Changing a minibinder for a MaoC-like protein, mutant by mutant

The target is a MaoC-like domain-containing protein from Bacillaceae, and this sequence may cover just one domain of it: MEPSLLEKYYLGQMAEMSRVFTWEDVEKCAELTGDYNPMYFDPDFVAQTKFKRPVVQALLTEGLVTALINGHLPGPGALLLEKEFIFRHPVHVGDKITARVQIIDVDIERQWITEKVICRNQHHQEVLRGQVVLLVQNGKR

The starting design is a minibinder of 77 residues: MTDEEREAALRAVLSIIGDDDGFDSSDYPPERVERIREKLAEALRNGAKSVRLADPDGFEYLIRAAETRRRFVEALR

Predicted starting complex, target first:
């Protein structure tokens, strides 16, 4: 058996990435997905809810997580197999969201890693918590 | 396990059972830490294919690898 691709990944290893979400991001996400929920776009509708101000799509926060996973830890070539997320505090346009991942399991037989995921806003409020399972692959690029 | 590997495993398991990347098991109630350690040890003895560990807010993380569970047990001693 050749050495595992997982040798460079270890328990507790961490990476993080931040992004400020803009109105343009919200519009592009809606256009791409077809999801025009008034929670994103109708201030009068949202003002009647407990959220008060329009929210940014949860999918955009997930996109920051996948950018972190595929760009940094484990990096290019990983394939997302499972995700489990809970969304907590809402995200609003202008928020700076920091995603952090931490390896909590390394399964050499399957070539999988599991990462704990936390996203927090600029006020240290938890926006997203969960885990992802990733297949690590040998990419020739 | 080297001291560095033990420290890394400890950070990982404490981050699971707490809400931060705790560095020292003394930051957590000893009885809870021992309950977690015994849950992991029992899963190893029984040949379980995986174990779920809950954080204080009830989110359950899935740990599959037996070797990871062994490292967590050792790190929590």
């Amino acid at each position: 058996m050749e050495p595992s691709l997982l040798e460079k990944y270890y328990l507790g290893q961490m990476a993080e990435m931040s992004r400020v979400f803009t109105w343009e991001d919200v519009e592009k996400c809606a256009e791409l997905t077809g999801d025009y929920n008034p929670m994103y776009f109708d201030p009068d509708f949202v003002a009647q809810t407990k959220f008060k101000r329009p929210v940014v799509q949860a999918l955009l926060t997930e996109g920051l997580v996948t950018a972190l996973i595929n760009g940094h830890l484990p990096g290019p070539g990983a394939l997302l197999l499972e995700k489990e997320f809970i969304f907590r505090h809402p995200v609003h346009v202008g928020d700076k969201i920091t995603a952090r991942v931490q390896i909590i399991d390394v399964d050499i037989e399957r070539q999988w890693i599991t990462e704990k995921v936390i996203c927090r806003n600029q006020h240290h409020q938890e926006v997203l918590r969960g885990q992802v399972v990733l297949l690590v692959q040998n990419g020739k690029r | 396990m080297t001291d560095e590997e033990r420290e890394a495993a400890l950070r990982a398991v404490l981050s699971i059972i707490g809400d931060d990347d705790g560095f020292d098991s003394s930051d957590y109630p000893p009885e809870r830490v021992e309950r977690i350690r015994e849950k992991l040890a029992e899963a190893l003895r029984n040949g379980a294919k995986s174990v779920r560990l809950a954080d204080p807010d009830g989110f359950e993380y899935l740990i599959r690898a037996a070797e990871t569970r062994r490292r967590f047990v050792e790190a929590l001693r």

All the structures here are computed rather than measured, and so is every reported gain, loss or neutral effect.

The binder sits against a set of target strands. Its second strand supplies Phe59, Tyr61, Leu62 and Ile63, which run from the target's Glu84 and Ile86, past Arg129 and Gln131, to Ile104 and Asp105. The following loop makes backbone hydrogen bonds to the target's Asp105. The binder's first and third helices meet target Leu11, and its first strand offers salt bridges to target Glu84 and Arg129.

Each mutant is built on the best design so far, called the reference, and compared with it. Changes always refer to binder residues.

1. S15E makes predicted binding much weaker. Ser15, in the first helix, hydrogen bonds to the target's Gln102 and makes a backbone hydrogen bond with target Lys116. Glutamate keeps the backbone bond and gains a salt bridge with target Arg100, but it only rests against Gln102. A likely reading is that a short hydroxyl fits this spot better than a long charged side chain, even one with a partner. The starting design remains the reference.

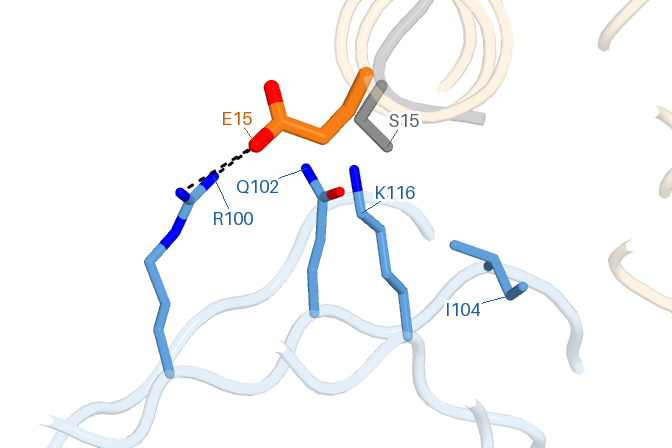
S15E beside target Arg100, Gln102, Ile104 and Lys116, with the old side chain in gray, the new one in orange and target residues in blue. The close-ups each come from a single predicted structure, whose polar contacts are dashed; only those that persist from model to model count as bonds in the text.

2. With Y61G + L62W, predicted affinity falls steeply. In the reference, Tyr61 lies against the target's Ile104, Lys116 and Gln131 and hydrogen bonds to Arg129, while Leu62 makes a backbone bond to Gln131. The mutant cannot be placed reliably on the target. Glycine removes the whole ring and tends to destabilize strands, and tryptophan adds bulk next door, so either could be responsible. Both are dropped.

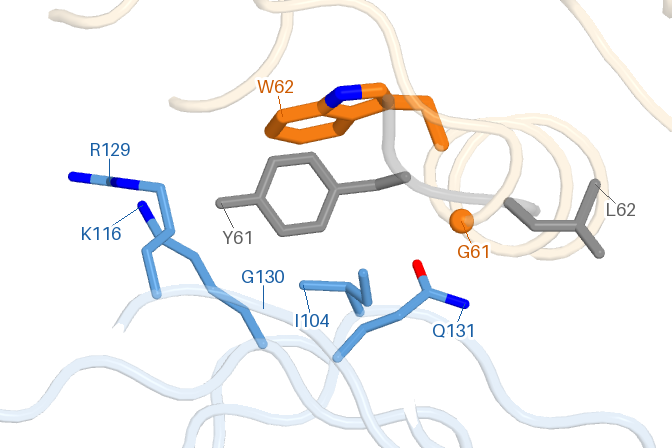
Y61G + L62W laid onto the reference pose, with target Ile104, Lys116, Arg129, Gly130 and Gln131.

3. The predicted effect of R52H + F59L is strongly negative. Arg52, on the first strand, forms a salt bridge with the target's Glu84, and Phe59 covers a patch made of target Glu84, Ile86, Arg129 and Gly130. No dependable binding mode emerges for the mutant. Histidine is shorter than arginine and mostly uncharged, while leucine lacks the flat face of a ring. The two effects cannot be separated, and neither change is kept.

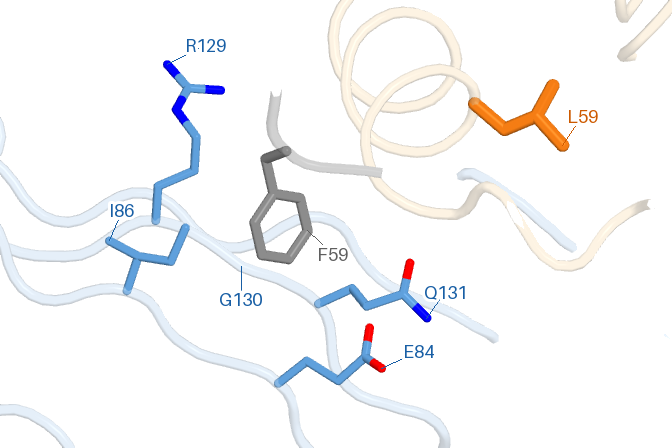
F59L laid onto the reference pose, near target Glu84, Ile86, Arg129, Gly130 and Gln131.

4. I16F + A65S leaves predicted affinity about the same. Phe16 sits on the target's Ile104, as isoleucine did. Ser65, in the loop, keeps the backbone bond to target Asp105 and trades packing on Asp107 for a hydrogen bond to the backbone of Val106. Elsewhere, binder Ala8 settles against target Tyr10 and Gly12, and Ser15 adds a bond to Lys116, but the Ala12 contact with Leu11 and the Arg52 salt bridge disappear. Gains and losses may cancel, and the reference stays.

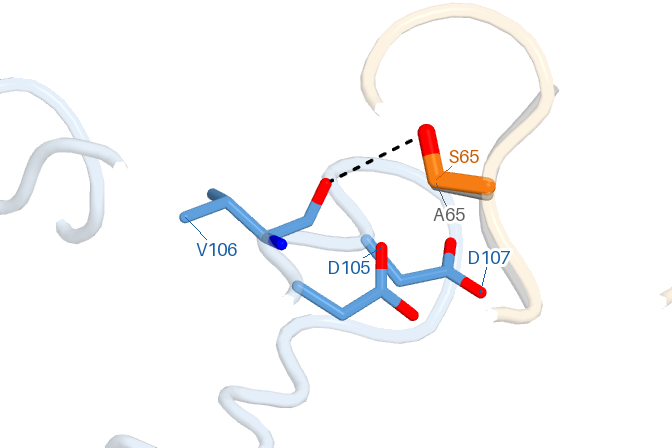
A65S with target Asp105, Val106 and Asp107.

5. I63F is predicted to be very harmful. Ile63, on the second strand, nestles against the target's Ile104 and Asp105. With phenylalanine there, the complex has no trustworthy arrangement. This lone change keeps the position hydrophobic, so shape is the probable problem: a rigid ring may not fit where a compact, branched side chain does. Isoleucine stays.

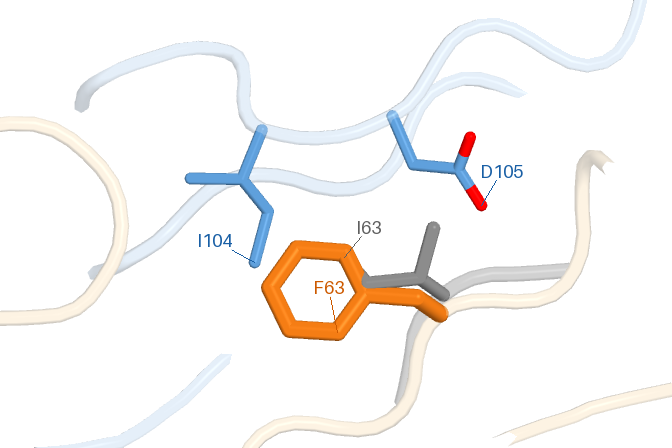
I63F next to target Ile104 and Asp105.

6. For F59L + L62M, predicted binding is far weaker. The reference has the Phe59 ring on the patch around target Ile86 and the Leu62 backbone bonded to target Gln131, whereas the mutant finds no convincing position. Methionine can in principle make the same backbone bond, and F59L also appeared in mutant 3. Suspicion therefore falls on losing the ring, though F59L is not tested alone. The pair is discarded.

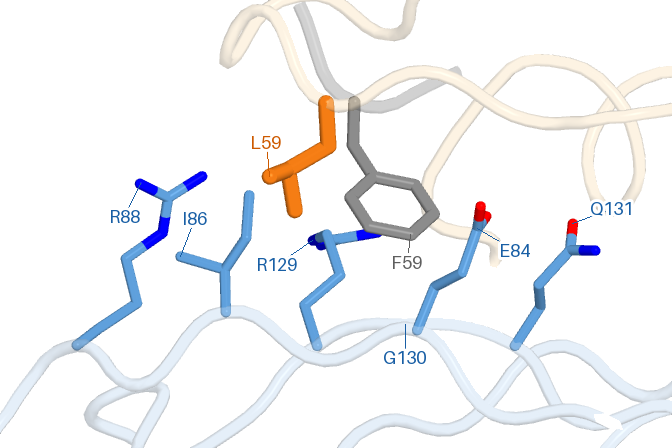
F59L laid onto the reference pose, with target Glu84, Ile86, Arg88, Arg129, Gly130 and Gln131.

7. A9L + D55S brings a large decrease in predicted affinity. Ala9, in the first helix, only grazes the target's Leu11, while Asp55, on the first strand, pairs with target Arg129. How the mutant would dock is unclear. Serine cannot replace the negative charge, which is a plausible cause, but leucine might also crowd the helix. The reference is unchanged.

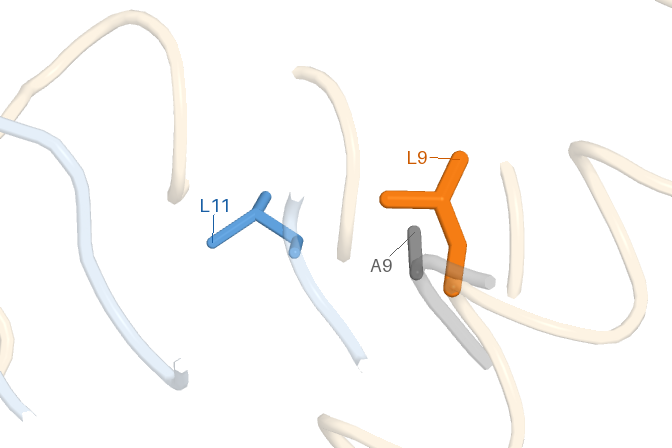
A9L near target Leu11.

8. With A8L + Y61F, the predicted effect is sharply negative. Ala8 lightly brushes the target's loop at Tyr10 and Leu11, along with Gly12. Phenylalanine at 61 keeps the ring but lacks the hydroxyl that could bond to target Arg129. The mutant has no reliable placement, which could reflect the missing hydroxyl, the bulk at position 8, or both. Neither goes forward.

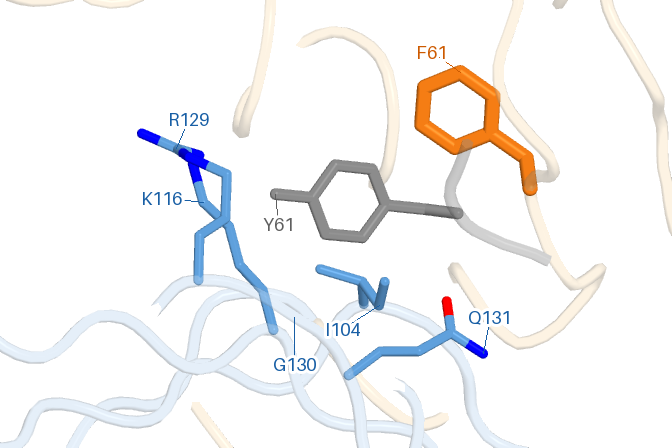
Y61F laid onto the reference pose, among target Ile104, Lys116, Arg129, Gly130 and Gln131.

9. R64H raises predicted affinity. Arg64, in the loop after the second strand, makes a backbone bond to the target's Asp105, leans on Trp112 and forms a salt bridge with Glu82. Histidine keeps the backbone bond and the tryptophan contact but gives up the salt bridge, and binder Phe72 stops packing on target Leu11. The contacts alone do not explain the gain, although a compact ring may suit Trp112 better than a long, flexible chain. This mutant becomes the reference.

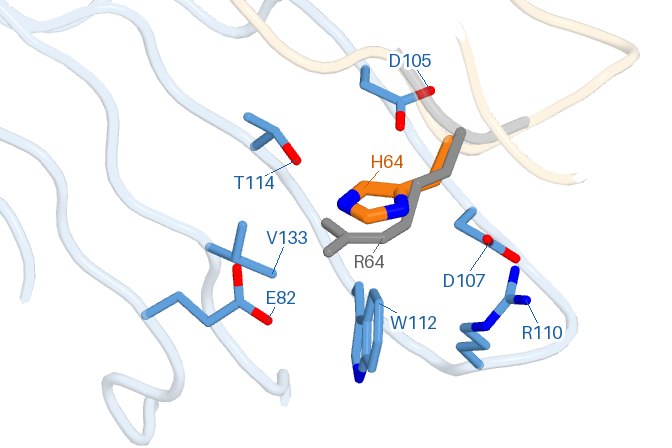
R64H with target Glu82, Asp105, Asp107, Arg110, Trp112, Thr114 and Val133.

10. A8G + R52K makes predicted binding stronger. Gly8, like alanine, only skims the target's Leu11 and Gly12. Lys52 has no lasting target contact, so the salt bridge to Glu84 is evidently dispensable here. Meanwhile binder Ala12 gains packing on target Ile104, and Glu60 gains a backbone bond to target Gln131. The binder may be settling into a slightly better seat, but neither change can claim the credit alone. Both join the reference.

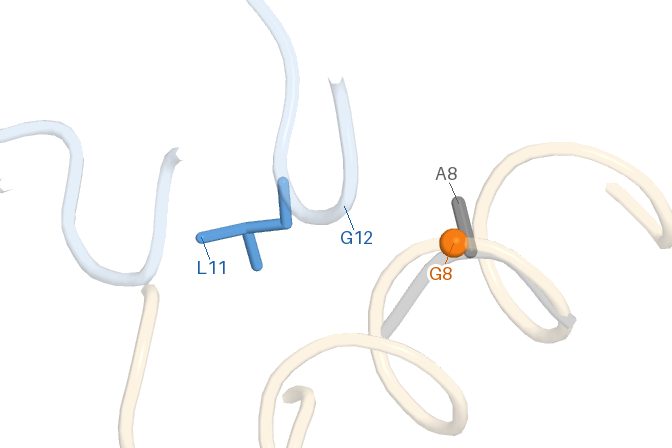
A8G beside target Leu11 and Gly12.

11. N46S is predicted to be harmless, with no real gain either. Position 46 lies in the second helix, and neither asparagine nor serine makes a persistent contact with the target. A neutral result is unsurprising for a polar swap away from the interface. The reference keeps Asn46.

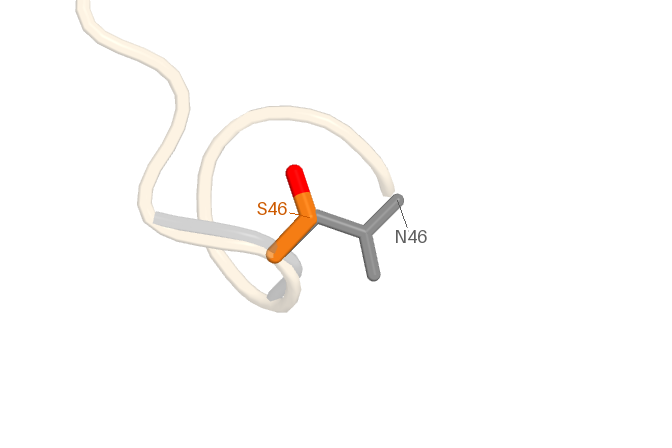
N46S, with no target residue close enough to be drawn.

12. Predicted affinity for G8Y + D57V falls a long way. In the reference, Gly8 sits just off the target's Leu11 and Gly12, and the loop residue Asp57 forms a salt bridge with target Arg88. The mutant's position on the target is uncertain. Tyrosine may be too large for its spot, and valine both removes a charge and can fit poorly in turns. The pair is set aside.

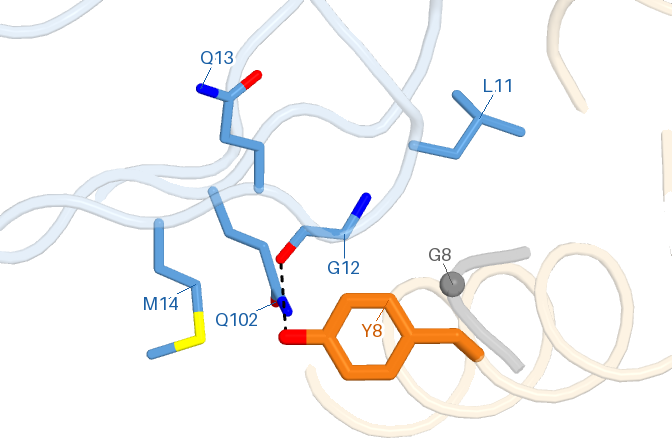
G8Y near target Leu11, Gly12, Gln13, Met14 and Gln102.

13. The predicted effect of I16V + R69I is positive. Val16 rests on the target's Ile104 just as isoleucine did, and position 69, in the third helix, has no stable target contact before or after. The Glu60 backbone bond to target Gln131 is lost, so the contacts offer no clear explanation. Since phenylalanine at 16 was tolerated in mutant 4, smaller is not necessarily better there. Both changes enter the reference.

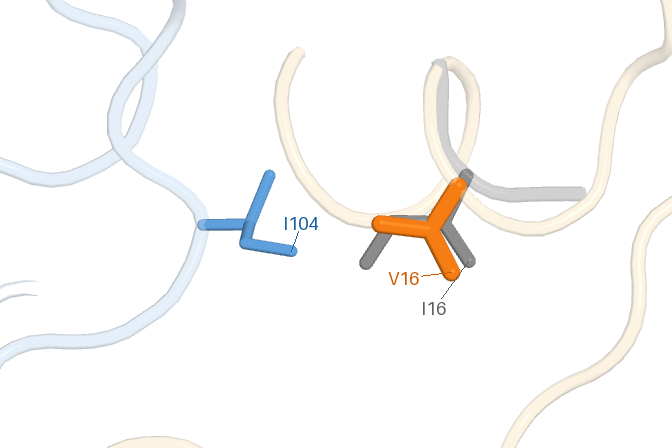
I16V against target Ile104.

14. F59W + F72W is predicted to be highly harmful. Trp59 still covers the target's Glu84, Ile86 and Gly130, but it picks up Phe85 and loses Arg129. In the third helix, Trp72 packs on target Ile104, where phenylalanine made only glancing contact with Ile104 and Leu11. The larger rings reach new surface, yet they may disturb the existing fit. Either could be at fault, and both phenylalanines stay.

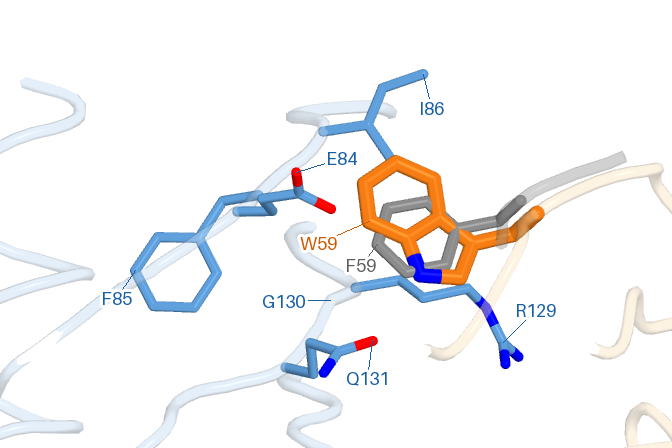
F59W with target Glu84, Phe85, Ile86, Arg129, Gly130 and Gln131.

15. With D57N + A65E, predicted affinity decreases greatly. In this reference Asp57 has only slight contact with the target's Arg88, and asparagine behaves similarly. Glu65 keeps the backbone bond to target Asp105 but puts a negative charge beside Asp107, where alanine had packed. Binder Thr68 also loses its bond to the target's Val106 backbone. Binder Asp19 pairs with target Arg129 while approaching the like-charged Glu126, and His64 bonds to target Thr114. Repulsion at 65 is the most plausible cause, though it is not isolated. Neither change is retained.

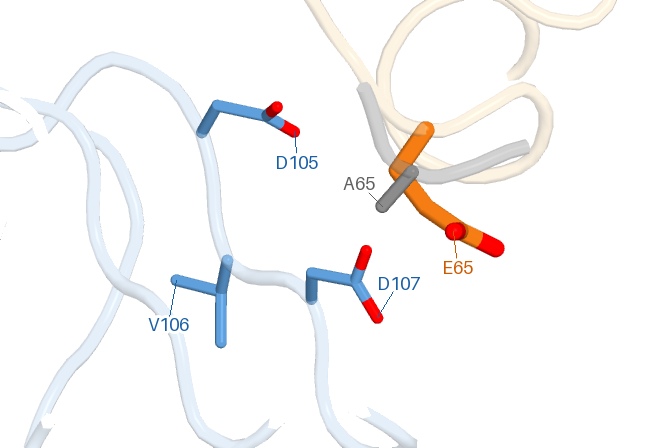
A65E beside target Asp105, Val106 and Asp107.

16. G8Y, on its own, makes predicted binding weaker. Glycine hardly meets the target's Leu11 and Gly12, whereas tyrosine packs against target Tyr10. However, binder Ala12 loses its contact with target Ile104, suggesting that the ring shifts the first helix out of its seat. The drop is milder than in mutant 12, hinting that D57V added harm there, although the references differ. Gly8 stays.

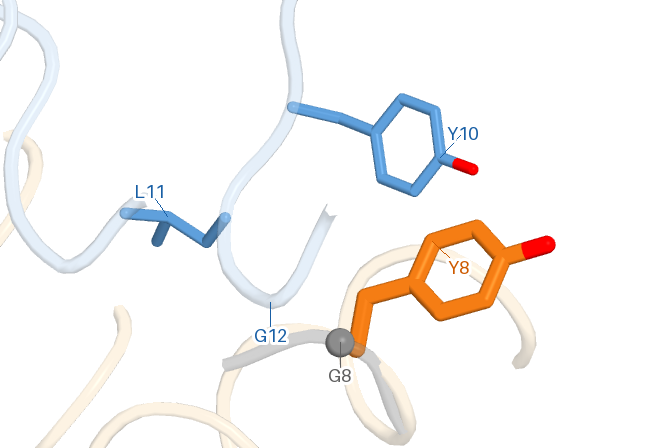
G8Y with target Tyr10, Leu11 and Gly12.

The best design overall is mutant 13, carrying A8G + I16V + R52K + R64H + R69I. Its predicted binding is far stronger than the starting design's, and its interface is modelled with confidence. Its sequence is: MTDEEREGALRAVLSVIGDDDGFDSSDYPPERVERIREKLAEALRNGAKSVKLADPDGFEYLIHAAETIRRFVEALR

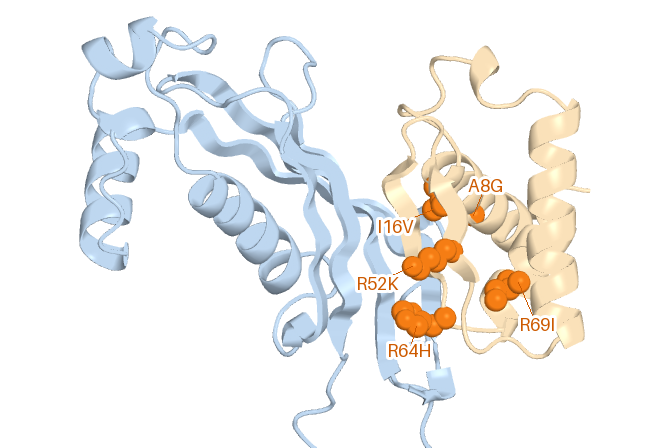
The whole final complex, with the target in pale blue, the binder in pale orange and side chains that differ from the start as orange spheres.

What does this target want? The predictions favor keeping the binder's second strand as it began: phenylalanine at 59 over target Ile86, tyrosine at 61 between Ile104, Lys116, Gln131 and Arg129, and a compact, branched isoleucine at 63. The evidence is cleanest for 63, since 59 and 61 changed only in pairs. Backbone bonds from binder 62 to target Gln131, and from 64 and 65 to Asp105, hold this stretch in place. Histidine is preferred over arginine at 64, beside target Trp112, and a small, uncharged residue at 65.

In the first helix, the predictions favor a small residue at 8, serine at 15 for target Gln102 and Lys116, and hydrophobic side chains at 12 and 16 against Ile104. In the third, Thr68 bonds to target Asp105 and Val106 and joins Arg71 against Leu11. Binder Asp55 pairs with target Arg129, and Asp20 and Asp21 with Arg120, while the salt bridges from 52 and 64 appear expendable.

The predictions argue against added bulk at 8 or 63, glutamate at 15 and, less certainly, replacing Phe59, Tyr61, Asp55 or Asp57, or placing a negative charge near target Asp107. Here a new contact is not enough to raise predicted affinity, and preserving the existing fit seems to matter more.